The binder, a nanobody, covers a largely helical face of a trafficking protein particle complex subunit, along with a neighboring strand and loops. This surface combines exposed hydrophobic side chains with an acidic rim.

Target sequence: MSLIGQGSNYYFVIVGKSDNPIFELEYTTKSTEKSSENRNLSQFIAHSSLDLIDESSFSANNSNMYLKVIDKFNEYYVTAFVCASSTVKFLLLHDANKIEDASLRAFFTDIYEIYCKFTLNTFYELHTPIRSSVFEKKALALAKKYLP

Starting nanobody sequence: QVQLVESGGGLVQAGGSLRLSCAASGRTSSIRSVGWFRQAQGKEREFVATILWKFGRTYYTNSVKGRFTISRDDATNTVYLQMNSLKPEDTAIYYCAATSRDDDSDDDTRSYKIYWGQGTQVTVSS

The two are predicted to dock like this:
């Protein structure tokens, strides 16, 4: 009898006002195989979903930052969270049917909190790449906490 | 369901320009985005640029930003990649990719697939 663990691959990106990636995180519970090519495809898929963020915002009422799953590509889902006070967008590419909605909402809520704290740094210019190992470690810890 | 044919590759001197075309056919009304990827010999395929259909948003990898421009012609369902100030490191096979709705999905939710062209060679000599 063997445990067949189905590892999950996650691609998380924070996108700035010019549709630029300001932070990216790849997270896997299983393996690092195909990391380079998978990253390039994940970037393409995630950016392809940006048009749907505006559409989902209109459909879901403008008061909700958490937009839930907005897109599906083959076996992957794209879940989005949009900051109401800025044009910053948070996207997570993940496997279908493995994550409860409450877990996704908590992940985005906590990621948003660390992002907001980081933007209070007087040396950080909004919408530019986040080049902080502390931020990356905190984001990874949140991924490990909420993303199975 | 969507077929993509790249053209416009060739040999060009460093500093020169080249325009690639990606002609889409089949069920083109369901295309959401078109992008360009490239693969140099011995390397993994990398993202170059994309254009989104609804709002015309564009995104470029850093190494080509300011030198490459992606655009589209809705009348002919063709996407262009204008490559200026070419460098030897731009040498690669360039692939067009499209995201489009998959009509054969078993799921009632919106489902998309990625369709690939066969590639066109770009060679930049010094």
């Amino acid at each position: 009898m063997s445990l067949i663990g189905q590892g999950s691959n996650y691609y998380f990106v924070i996108v700035g006002k010019s549709d630029n990636p300001i932070f990216e995180l790849e997270y896997t519970t299983k393996s690092t195989e195909k990391s380079s090519e998978n990253r390039n495809l994940s970037q393409f898929i995630a950016h392809s979903s940006l048009d749907l963020i505006d559409e989902s915002s209109f459909s879901a009422n403008n008061s909700n930052m958490y937009l839930k799953v907005i897109d599906k590509f083959n076996e992957y889902y794209v879940t989005a969270f949009v900051c109401a006070s800025s044009t910053v967008k948070f996207l997570l590419l993940h496997d279908a049917n493995k994550i409860e909605d409450a877990s996704l909402r908590a992940f985005f809520t906590d990621i948003y909190e660390i992002y907001c704290k980081f933007t209070l740094n007087t040396f950080y210019e909004l919408h530019t790449p986040i080049r902080s190992s502390v931020f990356e470690k905190k984001a990874l810890a949140l991924a490990k906490k909420y993303l199975p | 369901q969507v077929q993509l044919v790249e053209s416009g590759g060739g040999l060009v001197q460093a500093g020169g320009s080249l325009r690639l075309s990606c002609a889409a056919s089949g069920r083109t009304s369901s295309i959401r985005s078109v992008g360009w990827f490239r693969q140099a010999q011995g390397k993994e395929r990398e993202f170059v640029a994309t254009i989104l259909w609804k709002f015309g948003r564009t995104y470029y990898t850093n190494s080509v930003k300011g030198r490459f421009t992606i655009s589209r012609d809705d009348a002919t369902n063709t996407v262009y990649l204008q490559m200026n100030s070419l460098k030897p490191e731009d040498t690669a096979i360039y692939y067009c990719a499209a995201t489009s709705r998959d009509d054969d999905s078993d799921d009632d939710t919106r489902s998309y697939k990625i369709y690939w062209g066969q590639g066109t060679q770009v060679t930049v000599s010094s």

All structures and effects on binding described here are computed, not measured. Numbering runs sequentially along each chain rather than following an antibody scheme. Substitutions are always in the binder, and each variant is built from and compared with the current lead, initially the starting design.

## Variant 1

Problem: What do Y59E in CDR2 and A97F in CDR3 do together?

Solution: With Y59E and A97F, predicted binding is far weaker, and no reliable complex emerges. In the lead, Y59 rests against target P21 and H47, and A97 against target F44. Losing an aromatic ring or crowding F44 could each be responsible.

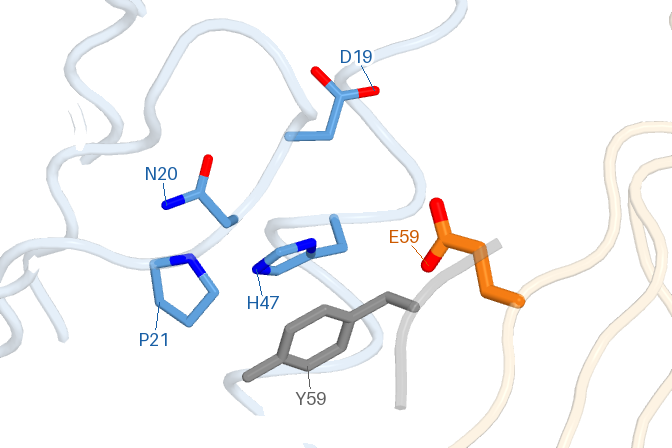
Y59E near target P21 and H47, with the old side chain gray, the new one orange and target residues blue. Only one of the repeated predictions is pictured each time, with dashes for its possible hydrogen bonds; the text counts only contacts that most of the models share.

## Variant 2

Problem: Does a hydrophobic side chain suit CDR2 position 54?

Solution: K54L leaves predicted binding unchanged. Lysine only grazes target D51 and E55, whereas leucine lies against both and its backbone hydrogen-bonds to D51. These contacts may merely offset losing a positive charge near acids. K54 stays.

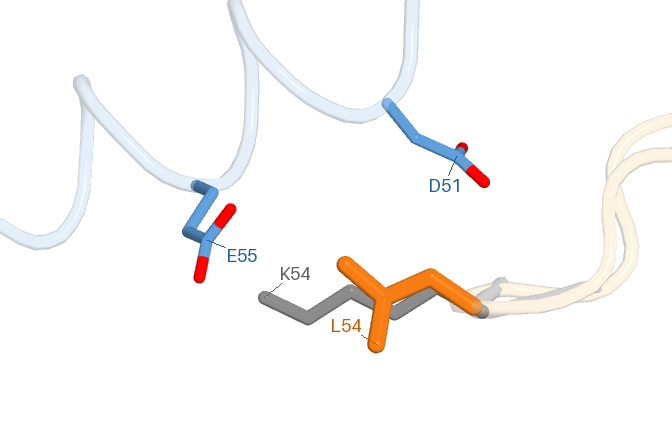
K54L beside target D51 and E55.

## Variant 3

Problem: How does CDR3 respond to A97W with R110V?

Solution: The A97W and R110V pair scores far below the lead, with no dependable binding geometry. Valine cannot keep R110's salt bridge to target E55, and tryptophan may be too large beside target F44. Their effects cannot be separated.

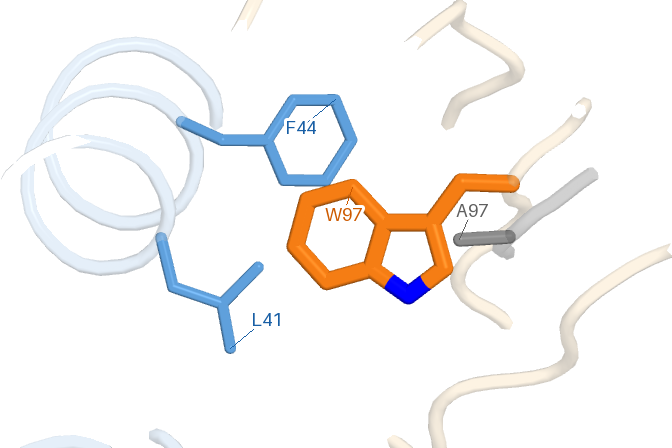
A97W near target L41 and F44.

## Variant 4

Problem: What happens when CDR2 position 52 loses its side chain?

Solution: L52G is predicted to strengthen binding and becomes the current lead. Leucine touches target S48, L50 and D51, while glycine only brushes D51. However, binder F55 now reaches target E55, and binder R57 lies against target D19 and H47. Removing bulk probably lets the loop settle closer.

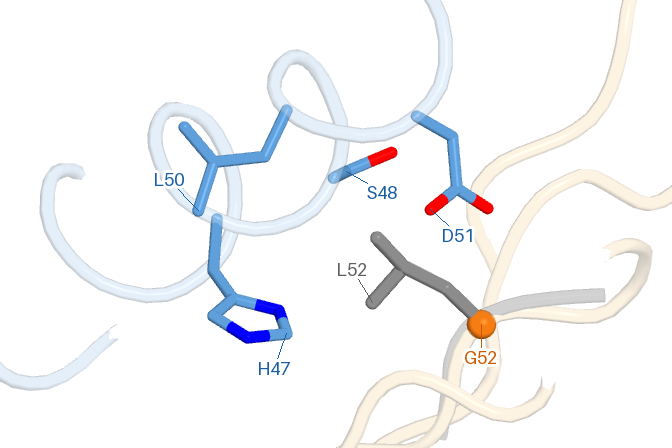
L52G near target S48, L50 and D51.

## Variant 5

Problem: What follows from combining R32N in CDR1 with T109V in CDR3?

Solution: Together, R32N and T109V are expected to enhance affinity, and both are carried forward. Asparagine keeps a hydrogen bond to the target S48 backbone but gives up arginine's packing on target L52 and F73 and its salt bridge to target D71. Valine meets target V69 and D71, where threonine had no stable contact, and binder Y112 reaches target L52. Better nonpolar packing may explain the gain, though neither substitution is tested alone.

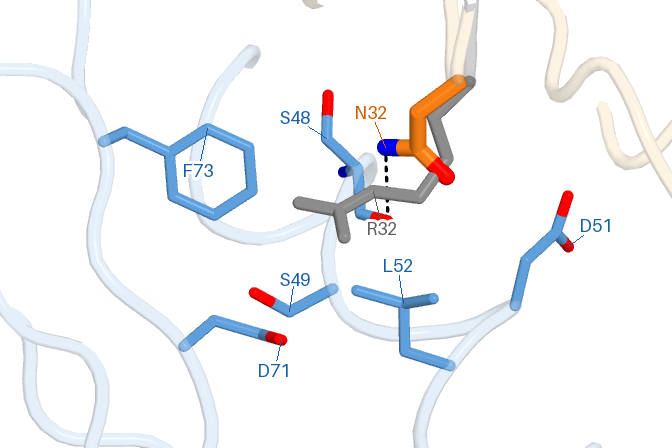
R32N near target S48, L52, D71 and F73.

## Variant 6

Problem: Does an extra methyl group matter at CDR3 position 111?

Solution: S111T scores level with the lead and is not kept. Threonine rests on target K72, which serine scarcely reaches, but this small contact apparently adds little.

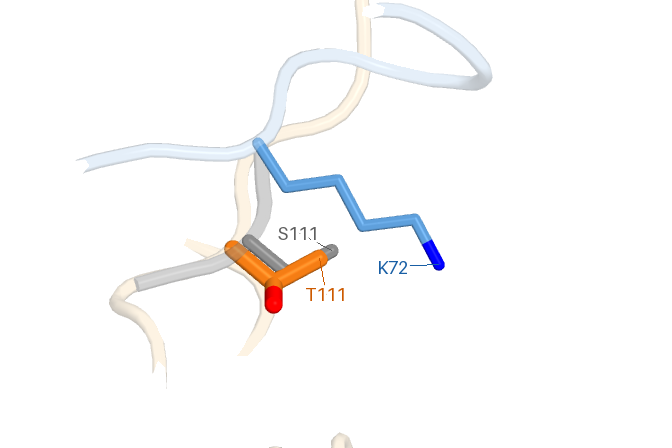
S111T beside target K72.

## Variant 7

Problem: What is the effect of removing the hydroxyl at CDR3 position 100?

Solution: With S100A, predicted binding is unchanged, so serine stays. Neither residue touches the target consistently. A salt bridge appears between binder D107 and target K72 without evident benefit.

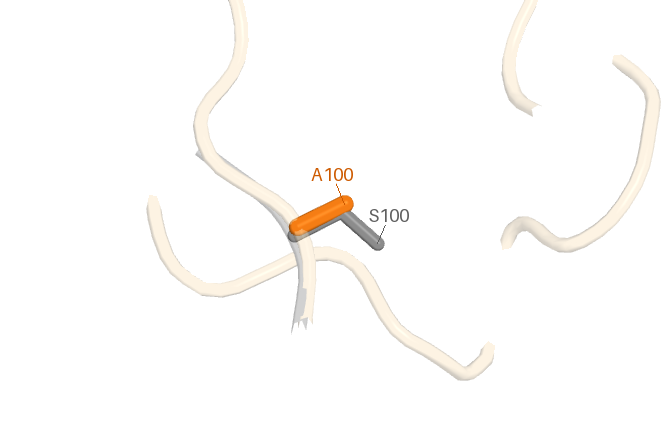
S100A, with no target residue close enough to draw.

## Variant 8

Problem: How does valine fare at CDR3 position 98?

Solution: A98V makes no appreciable difference to predicted binding and is set aside. Both side chains only skim target F44, so the added carbons seem to find little to cover.

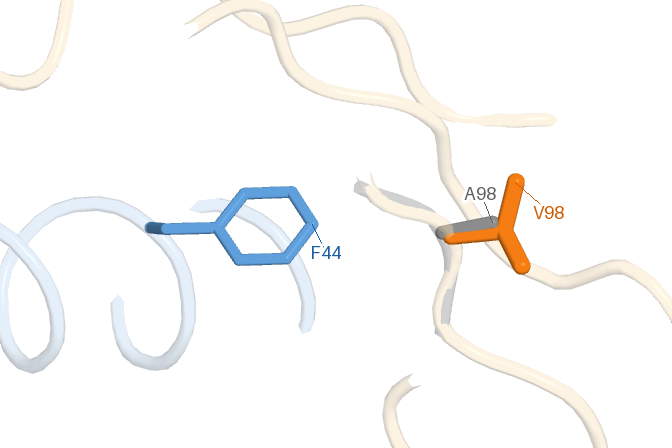
A98V near target F44.

## Variant 9

Problem: What does adding a side chain at CDR1 position 35 do?

Solution: G35N is predicted to weaken binding greatly. Glycine hardly touches target F44. Asparagine presses against it, and binder T50 loses its own contact with that ring. The polar side chain probably intrudes on the space F44 occupies.

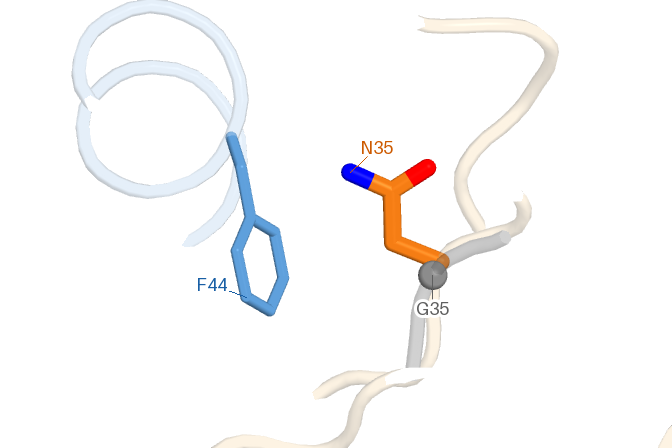
G35N beside target F44.

## Variant 10

Problem: What does a smaller aromatic ring do at CDR2 position 53?

Solution: With W53F, predicted binding is improved, making this the current lead. Tryptophan has only a glancing contact with target D51. Now the backbones of binder F53, K54 and F55 hydrogen-bond to D51, although binder R57 loses its salt bridge there. The smaller ring may let the loop wrap around this aspartate.

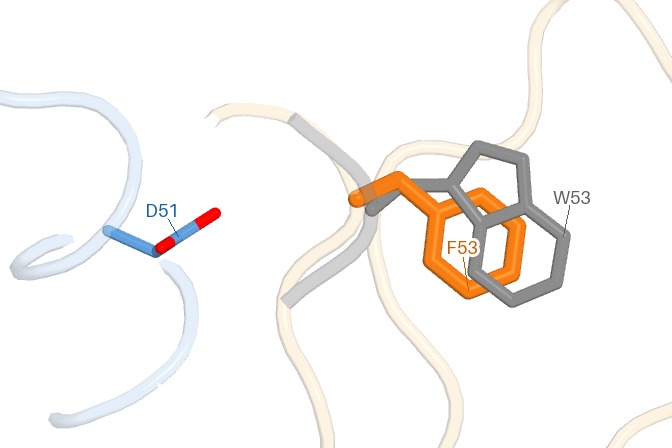
W53F near target D51.

## Variant 11

Problem: Does a long, charged side chain suit CDR3 position 99?

Solution: T99R is expected to reduce affinity. Threonine lies against target F44 and F73. Arginine keeps F44, reaches target S48 and forms a salt bridge with target D71, but loses F73. Binder F53 also loses its hydrogen bond to target D51, suggesting that the new bridge costs fit elsewhere.

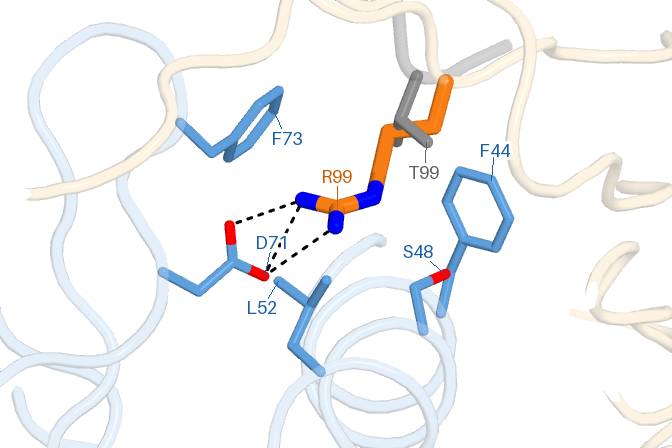
T99R among target F44, S48, D71 and F73.

## Variant 12

Problem: What if position 111 becomes glycine?

Solution: S111G leaves predicted binding about the same and is not adopted. Like serine, glycine is at the limit of reach of target K72. Together with the threonine result, this suggests a tolerant position.

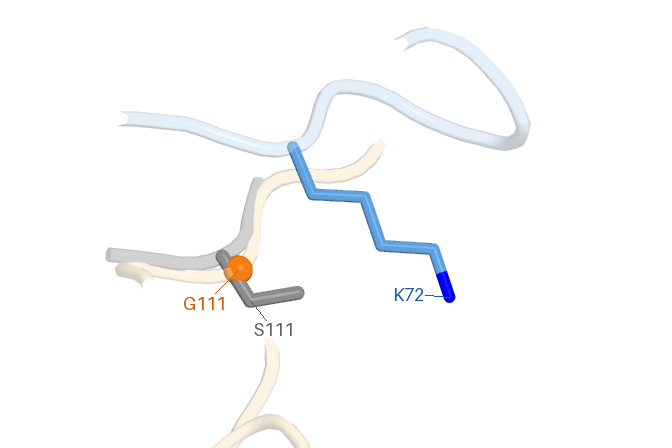
S111G near target K72.

## Variant 13

Problem: How does A98V fare now that the lead carries F53?

Solution: A98V again scores alongside the lead, and alanine stays. Contact with target F44 remains marginal, and a new hydrogen bond from binder R57 to the target I53 backbone brings no apparent gain.

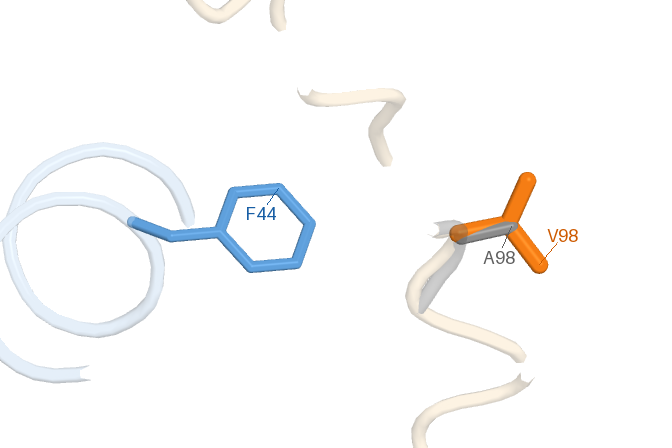
A98V next to target F44.

## Variant 14

Problem: What comes of pairing R57Y in CDR2 with Y112N in CDR3?

Solution: Predicted binding is weaker with R57Y and Y112N. Tyrosine 57 hydrogen-bonds to target D54 but cannot keep arginine's salt bridges to target D19 and E55. Asparagine 112 hydrogen-bonds to target D71 and still touches F73, yet loses the packing on target L52 and the backbone pairing with target N74. Either change could account for the decline.

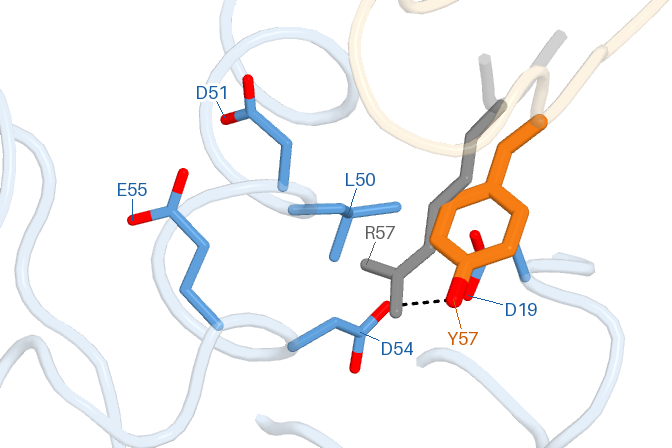
R57Y near target D19, D51, D54 and E55.

## Variant 15

Problem: How does tryptophan fare at position 35?

Solution: G35W scores far below the lead, and the model finds no convincing placement for the binder. As with asparagine, the likely cause is crowding of target F44, for which glycine leaves room.

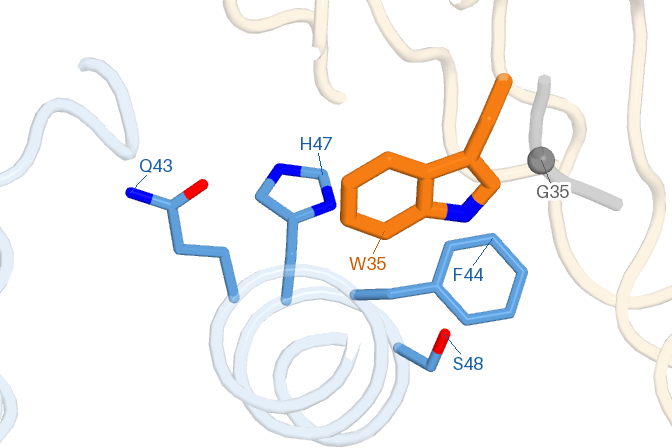
G35W near target Q43, F44, H47 and S48.

## Variant 16

Problem: Does the aromatic ring matter at CDR2 position 55?

Solution: Predicted binding is unchanged by F55L, so phenylalanine stays. Leucine preserves the packing and backbone hydrogen bond with target D51 and also touches target D54. The ring itself seems dispensable.

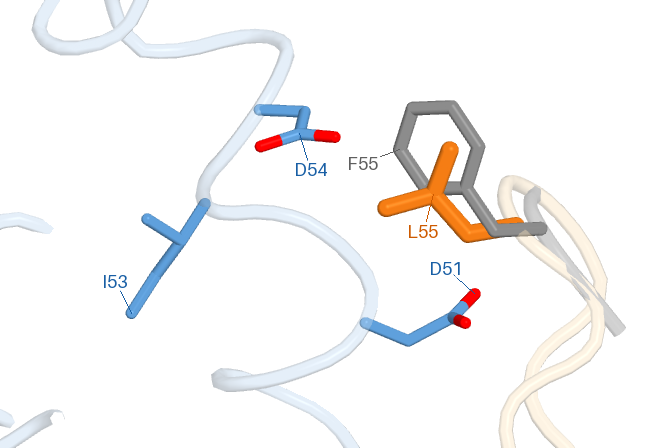
F55L near target D51, I53 and D54.

## Variant 17

Problem: What do G56F and R57V do together in CDR2?

Solution: The G56F and R57V pair scores about the same as the lead and is not kept. Position 56 goes from slight contact with target D51 to a backbone hydrogen bond. Valine loses arginine's salt bridges but retains packing on target D19 and D51 and the backbone bond to D51. Either those bridges matter little or other changes compensate.

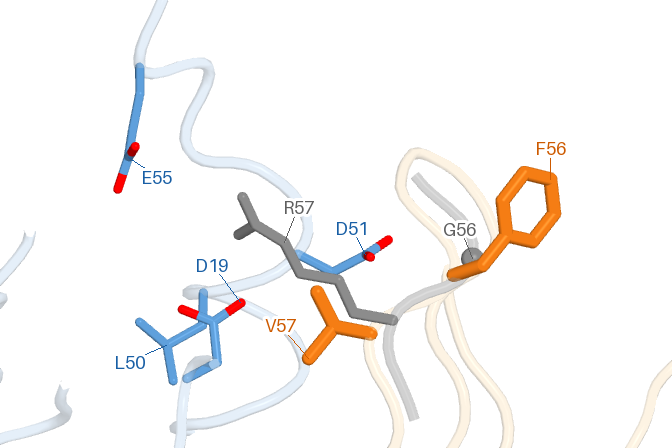
G56F and R57V near target D19, L50, D51 and E55.

## Variant 18

Problem: What is the effect of G35D in CDR1 with F55H in CDR2?

Solution: G35D with F55H is predicted to weaken binding sharply, leaving no trustworthy complex. Aspartate would put bulk and charge beside target F44, while histidine replaces a ring resting on target D51. The other position 35 variants make G35D the likelier cause, but F55H is not tested alone.

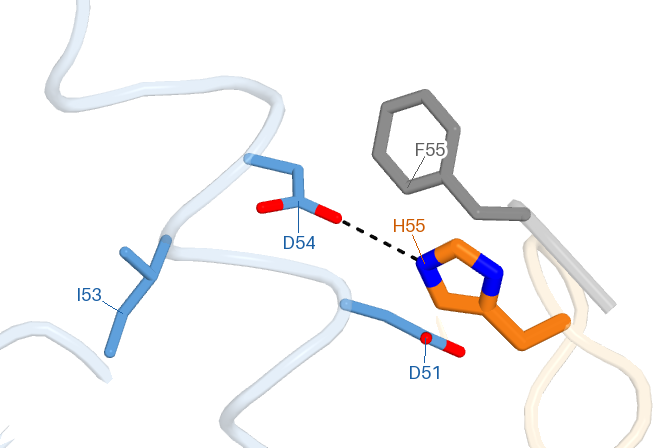
F55H near target D51, I53 and D54.

## What the target wants

The best design is variant 10, carrying R32N, L52G, W53F and T109V. Its predicted binding is far stronger than the starting design's, and its interface is modelled with confidence.

Final sequence: QVQLVESGGGLVQAGGSLRLSCAASGRTSSINSVGWFRQAQGKEREFVATIGFKFGRTYYTNSVKGRFTISRDDATNTVYLQMNSLKPEDTAIYYCAATSRDDDSDDDVRSYKIYWGQGTQVTVSS

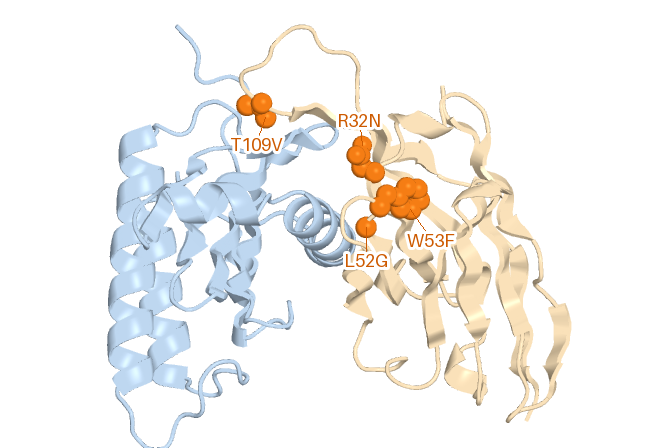
The final complex, with the target pale blue, the binder pale orange and side chains that differ from the start as orange spheres.

The predictions favor a snug, uncharged cradle for target F44, formed by binder F37, F47, T50, A97 and T99. They favor keeping glycine at 35 and avoiding arginine at 99. Large rings at 97 also look risky, although they appear only in paired substitutions.

Around target D51, the predictions favor a CDR2 that offers backbone hydrogen bonds, with glycine at 52 and phenylalanine rather than tryptophan at 53. Side chain identity seems less critical at 54 and 55, where leucine is tolerated, and binder R57's salt bridges are not shown to be essential.

Along the target strand, the favored design combines nonpolar packing by binder V109 and Y112 with backbone pairing to target K72 and N74, alongside asparagine rather than arginine at binder position 32. The small changes tried at binder positions 98, 100 and 111 offer little. Overall, the predictions favor close fit and backbone hydrogen bonding over added bulk or charge in the center of the interface.